# Reading the interface of a minibinder for a Caulobacter winged helix protein

The surface this binder covers is a largely nonpolar patch, formed by a helix near the target's N-terminus, the loop and helix that follow, and a stretch near the C-terminus. Charged side chains line its rim. The target is a winged helix DNA-binding protein from an unclassified Caulobacter, and the binder is a helical protein of 71 residues.

Target sequence: MRHRNTVLESLELFREQNPNIWVSNMLAFLYVCENEGINVKELAQVCRFNEATASRSIRSLAEKDTPGALPPALGLIELVQNPQDGRGRLLRLTEKGRRLRDELDGIIRAGHTIVLPAA

Starting binder: ESLPEALRRGREQGEFKVAPLVEMLRRLERRVEEAGESDRPRAERAARRAESLVARGRFNEAVTFYLDHVA

Predicted structure:
């Protein structure tokens, strides 16, 4: 039986979170993992999303009771008020988001390639 | 809703859910497991191609390849 490669294992982990997760949600989450403390405009830039897509993605990743949350409201990202900019909010992982990131890092450290080594 | 319908919708909409892409890749892997000796190399190449395209974010290409290959 073939062991799942790292790409497939990572995608399975996201599917297990919710069957309705979008690829854009997954990408936005991953970029926040590497860039905690950015705002939505900055997220759009690093993801190469337009701002509307970045906004919807964050709202779908937010906790269910967050104003403006969108289904599936995964609870992976929280928005924190920027103390230096009263209008802007900053993106940070929740505890659930950090657990998912750590699980992904475990998969990445295993490093199973798509192409199997030659026998 | 069938997998081909979900995949075509994703192409049409320009956005994909993760679950249909995973199921697509799982079906390709199943074909590898079920392939006879003479067919396995082709099944493996198909699975690797789709997985590589998905890993590189080329979802439309991966889906088009899959839909054409599943014939």
């Amino acid at each position: 039986m073939r062991h799942r490669n790292t790409v497939l294992e990572s995608l399975e982990l996201f599917r297990e979170q919710n069957p309705n997760i979008w690829v854009s949600n997954m990408l936005a989450f991953l970029y926040v993992c590497e860039n905690e403390g950015i705002n939505v405009k900055e997220l759009a830039q690093v993801c190469r999303f337009n701002e509307a897509t970045a906004s919807r993605s964050i709202r779908s990743l937010a906790e269910k009771d967050t104003p403006g949350a969108l289904p599936p409201a995964l609870g992976l990202i929280e928005l924190v008020q920027n103390p230096q900019d009263g209008r802007g909010r900053l993106l940070r992982l929740t505890e659930k988001g950090r657990r998912l990131r750590d699980e992904l890092d475990g998969i990445i450290r295993a490093g199973h390639t798509i192409v199997l080594p030659a026998a | 809703e069938s997998l081909p319908e979900a995949l075509r919708r994703g192409r049409e909409q320009g956005e994909f859910k993760v679950a249909p892409l995973v199921e697509m890749l799982r079906r390709l892997e199943r074909r590898v497991e079920e392939a006879g000796e003479s067919d396995r190399p082709r099944a493996e190449r198909a699975a690797r191609r789709a997985e590589s395209l998905v890993a590189r974010g080329r979802f439309n290409e991966a889906v088009t390849f899959y839909l054409d290959h599943v014939a």

All structures and effects on binding here are computed, so they are plausible estimates rather than measurements.

At the start, the binder's second helix lays V18, V22 and L25 against a surface that includes target L8, L11 and I21. The preceding loop runs along target W22 and V23, and the third helix covers target V7, I114 and V115. Each variant is made from the working design, the best so far, and compared with it. Residues belong to the binder unless marked as the target's.

## 1. Positions 29, 51 and 59

What happens when E29→L, E51→Y and F59→G alter three helices at once?

The variant ranks worse. It has no reliable placement on the target, so only the old contacts offer clues: E29 forms a salt bridge with target R2, E51 hydrogen-bonds to target N5, and F59 rests on target V23. Glycine removes that nonpolar cover and may loosen its helix, but no single edit can be blamed.

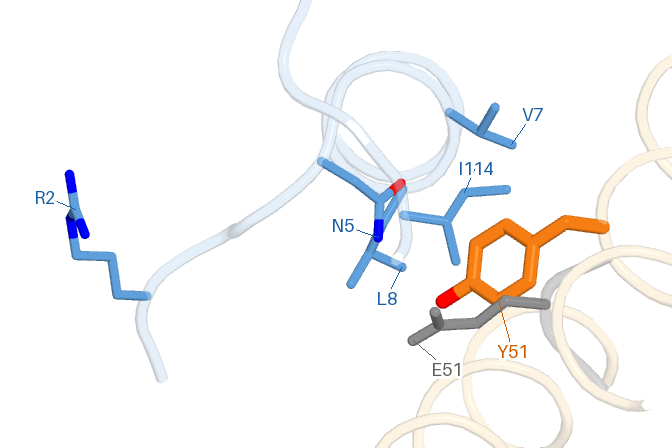
E51→Y near target N5, V7 and I114, with the old side chain gray, the new one orange and target residues blue. Each close-up shows one of several predicted models, with close polar atoms joined by dashes; the text counts only contacts that most of the models share.

## 2. Positions 15, 17 and 48

How does the design fare with E15→D and K17→Q in the loop, plus R48→V in the third helix?

It ranks better and becomes the working design. Position 15 trades a salt bridge with target R56 for hydrogen bonds to the side chain and backbone of target S24. Q17 stays on target W22 but loses target N20, while V48 meets target I114 and V115 as arginine did. Aspartate's short reach and valine's nonpolar surface both plausibly help, though their effects are not separated.

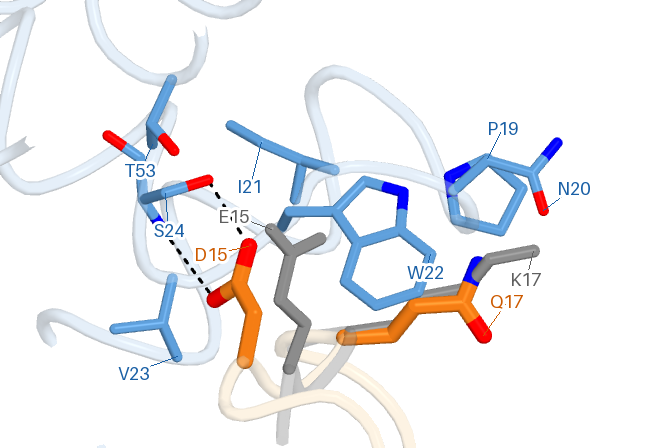
E15→D and K17→Q beside target N20, W22 and S24.

## 3. Position 29

What does E29→L, in the second helix, do alone?

This variant ranks far better, and the edit is carried forward. In the working design, E29 no longer pairs with target R2 and only grazes target L8. Leucine in turn just brushes target H3 and I114, while Q17 gains a hydrogen bond to the backbone of target N20. These contacts hardly explain so large a gain, although removing an unpaired charge beside a nonpolar patch may contribute.

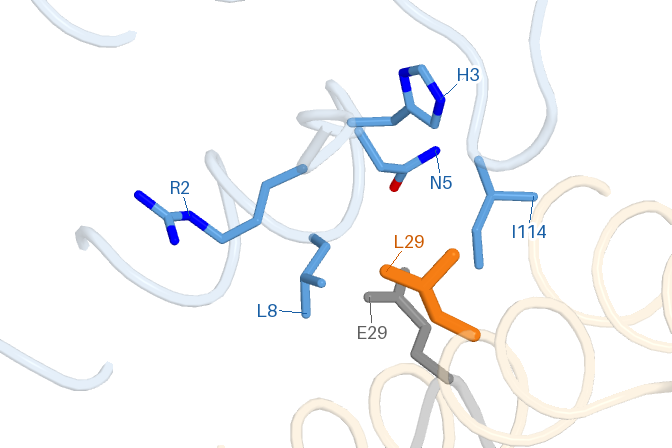
E29→L near target H3, L8 and I114.

## 4. Positions 25, 26 and 44

Where do the helical edits L25→M, R26→E and E44→R leave the design?

It ranks worse, so all three are dropped. Methionine keeps target L8 but loses target I114, and R44 gives up glutamate's contact with target V115. Reversing the charge at 26 swaps a salt bridge with target E12 for one with target R15, leaving a like charge nearby either way, and loses contact with target L8. Thinner packing is a plausible cause.

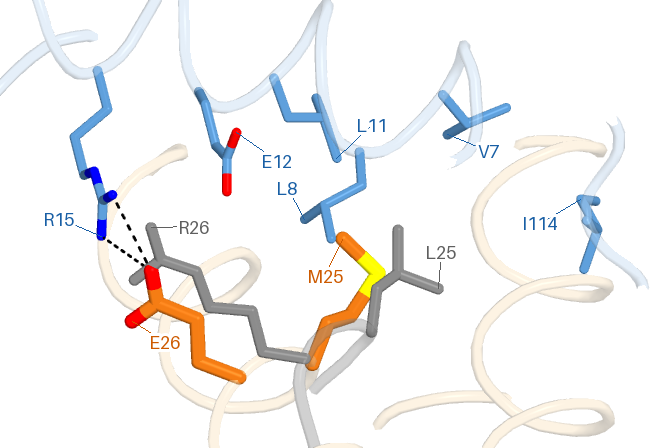
R26→E and L25→M facing target L8, E12, R15 and I114.

## 5. Position 51

What follows from E51→T in the third helix?

The design ranks better, and threonine stays. Glutamate's hydrogen bonds to target N5 and the backbone of target I114 disappear, but packing against target V7 and I114 remains. Elsewhere, E33 gains a salt bridge with target R2. A compact, uncharged side chain probably sits more easily between these nonpolar groups than a carboxylate, which is costly to strip of water.

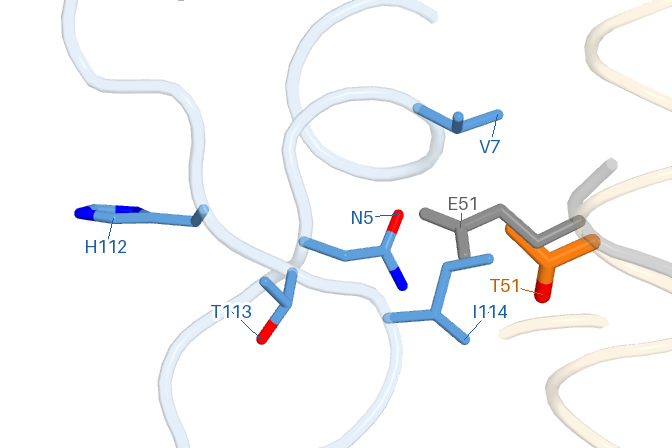
E51→T among target N5, V7 and I114.

## 6. Positions 15, 18 and 48

How does the interface respond to the larger side chains of D15→M, V18→W and V48→W?

The result ranks far worse, with no dependable bound arrangement. Methionine cannot reproduce aspartate's hydrogen bonds to target S24. The tryptophans must fit where V18 nestles among target L11, R15, I21 and V23, and where V48 meets target I114. Lost bonds and crowding are both possible causes.

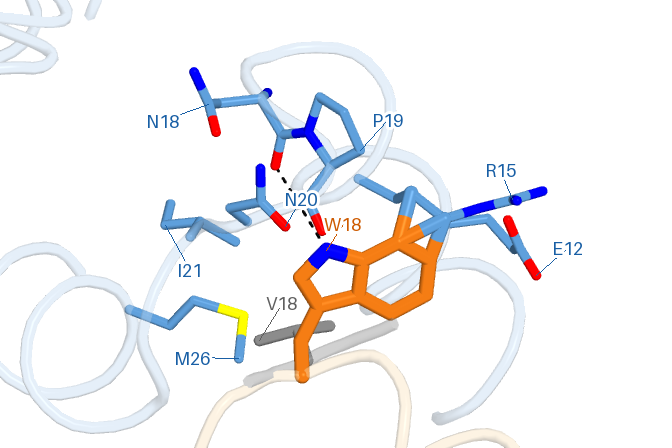
V18→W near target R15, I21 and M26.

## 7. Positions 16, 41 and 42

What is the effect of F16→Y in the loop, with P41→A and R42→D in the third helix?

The ranking is essentially unchanged, and the working design stands. Position 16 bonds to target V23 backbone to backbone, which tyrosine does just as phenylalanine did. Positions 41 and 42 make no lasting contact with the target before or after.

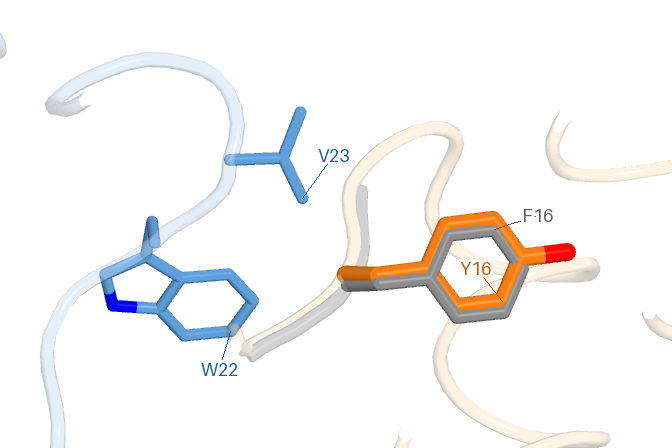
F16→Y beside target W22 and V23.

## 8. Position 15

What if D15→F puts an aromatic ring beside target W22?

The variant ranks far worse. Phenylalanine lies against that tryptophan, but aspartate already does so while also hydrogen-bonding to target S24. Those bonds vanish, as does the distant salt bridge from E33 to target R2. This single edit suggests that the polar fit at 15 matters more than added nonpolar surface.

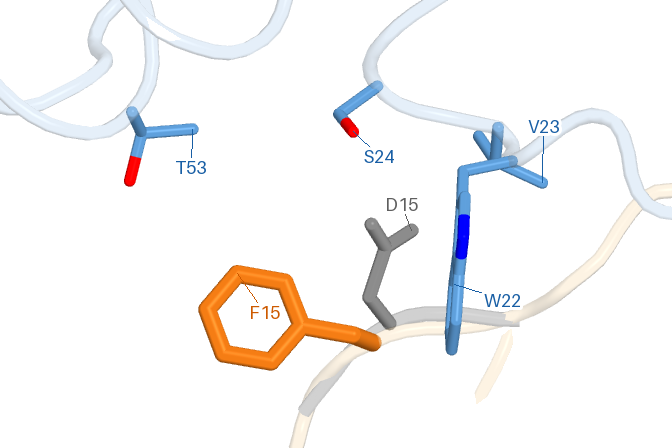
D15→F next to target W22 and S24.

## 9. Position 60

Does N60→D, in the fourth helix, change the ranking?

It ranks about the same and is not adopted. Neither side chain engages the target steadily. The salt bridge from E33 to target R2 disappears here too, which suggests that this rim contact counts for little.

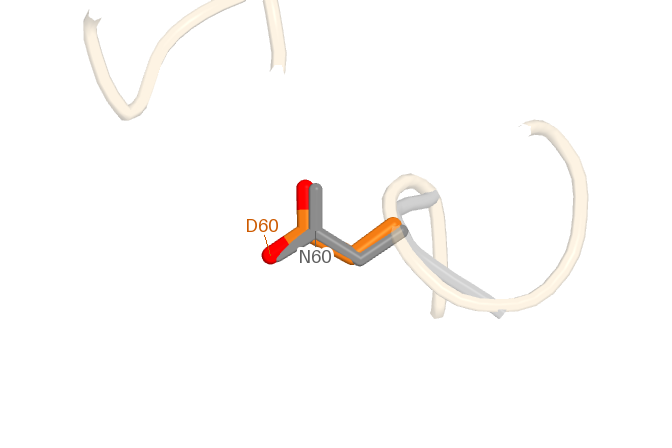
N60→D, with no target residue close enough to draw.

## 10. Positions 15, 29 and 44

How do D15→E, L29→R and E44→R perform together?

They rank far worse. Glutamate keeps the charge and the contact with target W22 but loses the bonds to target S24, perhaps because it is one carbon too long. R29 reaches target R2 and R4 and bonds to the backbone of target H3, bringing positive charge to an already positive segment. R44 loses target V115. Any of these may contribute.

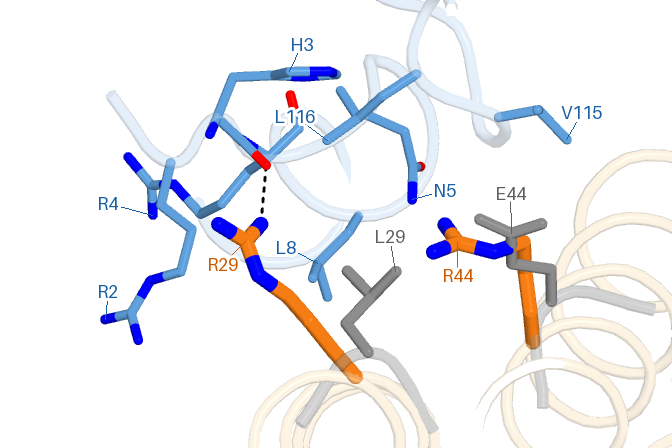
L29→R and E44→R with target R2, H3, R4 and V115.

## 11. Positions 15, 18 and 55

What comes of combining D15→E with the smaller side chains of V18→A and A55→G?

The combination ranks far worse. E15 pairs with target R56 in place of bonding to target S24. A18 keeps the backbone bond to target I21 and touches target M26, but loses valine's packing on target L11, R15, I21 and V23. G55 scarcely reaches target V7. The nonpolar patch appears underfilled, though the loop edit may share the blame.

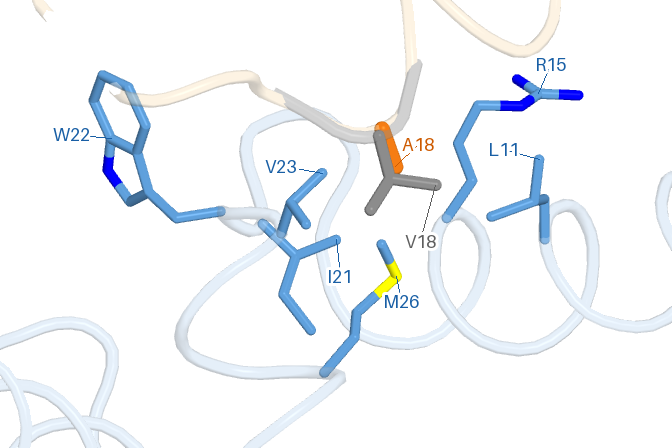
V18→A among target L11, I21, V23 and M26.

## 12. Position 26

How does R26→Y, in the second helix, compare?

It ranks about level, so arginine remains. Tyrosine keeps the contact with target L8 and gives up the salt bridge with target E12, but also removes a positive charge near target R4 and R15. Lost attraction and relieved repulsion may roughly cancel.

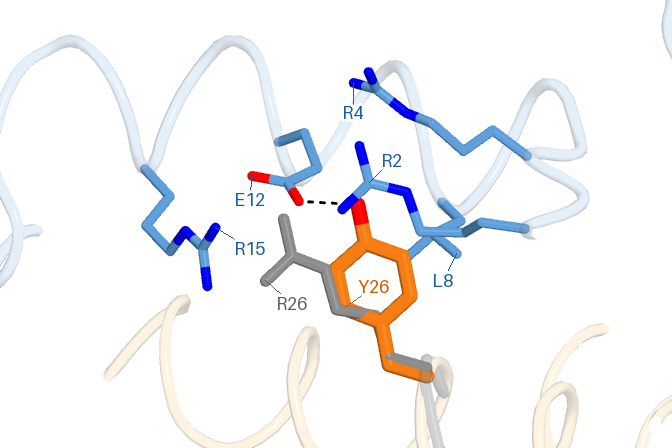
R26→Y near target R4, L8, E12 and R15.

## 13. Positions 18, 26 and 55

What happens when V18→F and A55→K accompany R26→Y?

This variant ranks far worse, and its position on the target is uncertain. Since R26→Y alone is neutral, suspicion falls on the other two edits. Phenylalanine may overfill valine's site, while lysine puts a long, charged side chain where alanine lies against target V7.

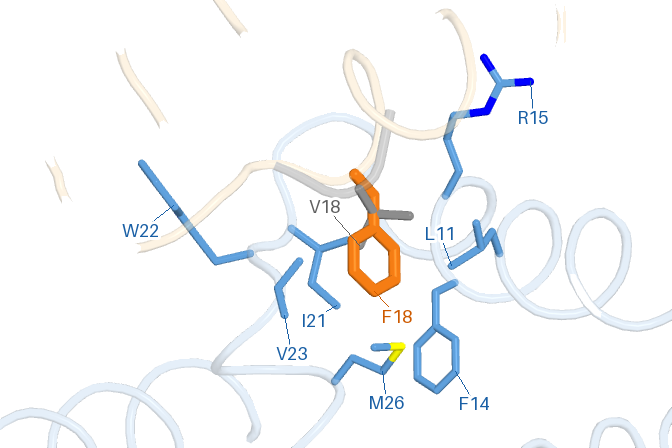
V18→F among target L11, F14, I21 and V23.

## 14. Position 18

What does V18→N, a polar replacement of similar size, do alone?

It ranks far worse and yields no trustworthy complex. Valine touches nonpolar target L11, I21 and V23, where an amide would probably shed water without finding enough hydrogen-bond partners. Together with the alanine, phenylalanine and tryptophan variants, this suggests a site selective for both nonpolar character and size.

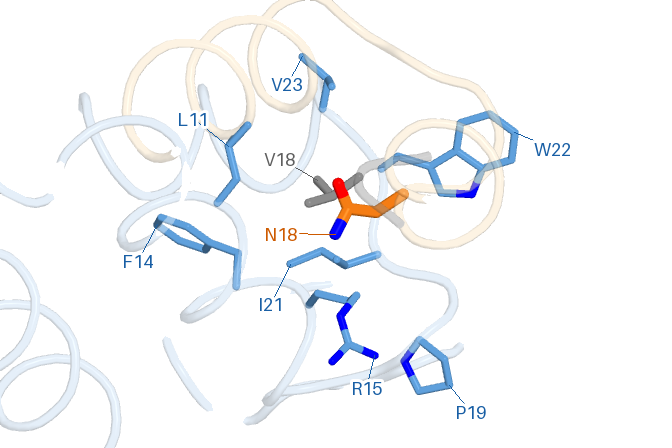
V18→N, with the variant laid onto the earlier design's pose, near target L11, I21 and V23.

## 15. Positions 16, 20 and 42

How do F16→Y and R42→D fare alongside P20→D, early in the second helix?

The variant ranks better, and all three edits enter the working design. Y16 keeps the backbone bond to target V23, while positions 20 and 42 still lack steady target contact. Nearby, L21 gains target V23, and V18 exchanges target R15 for target M26. Variant 7 hints that P20→D makes the difference, perhaps by letting the helix settle differently, but this edit is not tested alone.

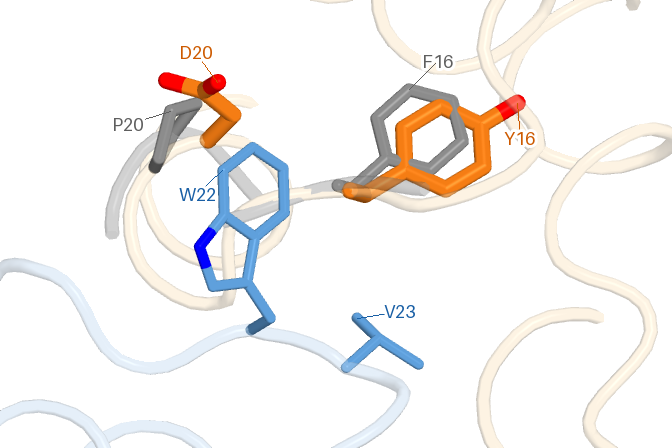
F16→Y and P20→D with target W22 and V23.

## 16. Positions 25, 47 and 52

What results from placing amides in the helices through L25→N, A47→Q and S52→N?

The design ranks far worse. Leucine's packing against target L8 dwindles to glancing contacts with target L8 and L11, and R26 also leaves target L8. Positions 47 and 52 only skim the target before and after, so the lost nonpolar contact at 25 is the likeliest explanation.

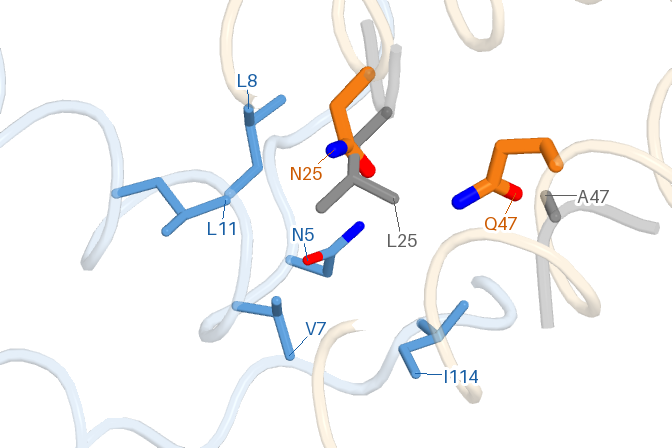
L25→N and A47→Q near target N5, L8, L11 and I114.

## 17. Positions 13, 25 and 55

Where does a variant with Q13→D in the first helix, L25→F and A55→L rank?

It ranks far worse. F25 touches target L11 as well as target L8, and L55 still meets target V7. Position 13 loses a faint contact with target W22, and R26 comes off target L8. The contacts do not readily explain the size of the drop, although added bulk may strain the fit.

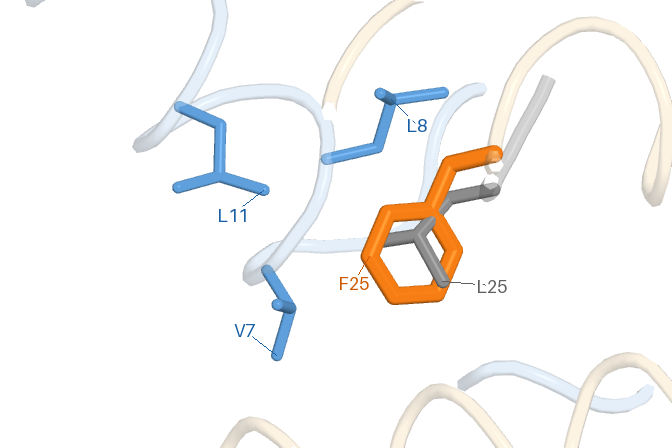
L25→F against target V7, L8 and L11.

## 18. Positions 22, 25 and 51

What is the joint effect of V22→A, L25→N and T51→N?

Together they rank worse. Valine rests against target L8, L11, E12 and R15, all of which alanine only grazes. N25 here touches target L8 and hydrogen-bonds to target N5, while N51 retains target V7 and I114. A55 loses target V7. The new bond apparently does not make up for reduced nonpolar packing.

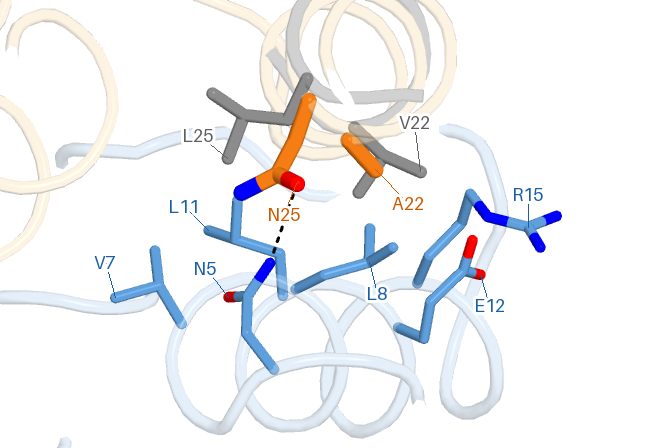
V22→A and L25→N facing target N5, L8, L11 and E12.

## 19. Positions 17, 21 and 59

How do the aromatic edits Q17→F, L21→Y and F59→W turn out?

The variant ranks far worse. In the loop, F17 keeps target W22 and adds target N20. Y21 and W59 both stay on target V23, with position 59 trading target L27 for target M26. Little contact is lost, so the cause is unclear, though the larger rings may crowd one another.

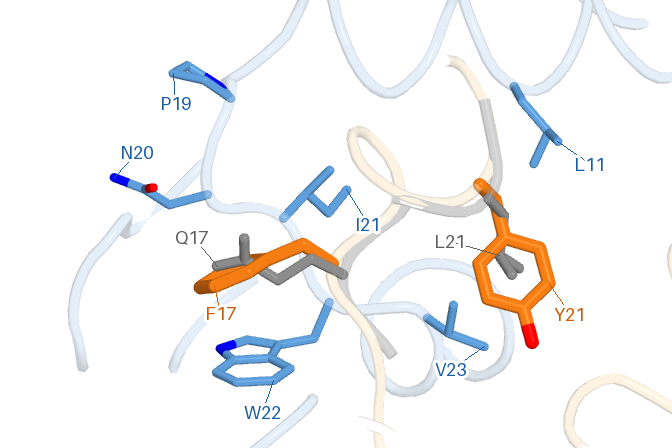
Q17→F and L21→Y around target N20, W22 and V23.

## What the target wants from a binder

The best design overall is variant 15, which ranks far better than the start and has a confidently predicted interface. It carries E15→D, F16→Y, K17→Q, P20→D, E29→L, R42→D, R48→V and E51→T.

Final binder: ESLPEALRRGREQGDYQVADLVEMLRRLLRRVEEAGESDRPDAERAAVRATSLVARGRFNEAVTFYLDHVA

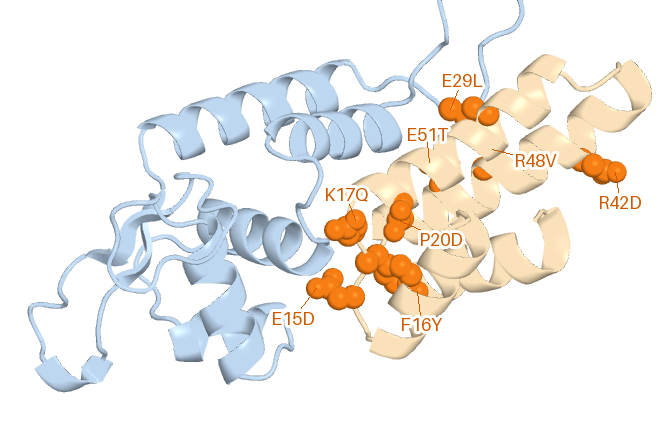
The final complex, with the target pale blue, the binder pale orange and side chains that differ from the start as orange spheres.

The predictions favor a precise polar edge beside a closely fitted nonpolar center. At the edge, aspartate at 15 bonds to target S24, while the backbones of 16 and 18 pair with target V23 and I21. In the center, they favor medium-sized aliphatic side chains: valine at 18 and, on evidence from combined edits, valine at 22 and leucine at 25, covering target L8 and L11. Compact, uncharged V48, T51 and A55 suit target V7 and I114, while L21 and F59 cover target V23.

At the rim, the predictions prefer leucine to a charged residue at 29 and accept arginine or tyrosine at 26. They argue against lengthening the side chain at 15, putting polar groups at 18 or 25, and either shrinking or enlarging the central side chains. Additional contacts or salt bridges alone do not ensure stronger predicted binding.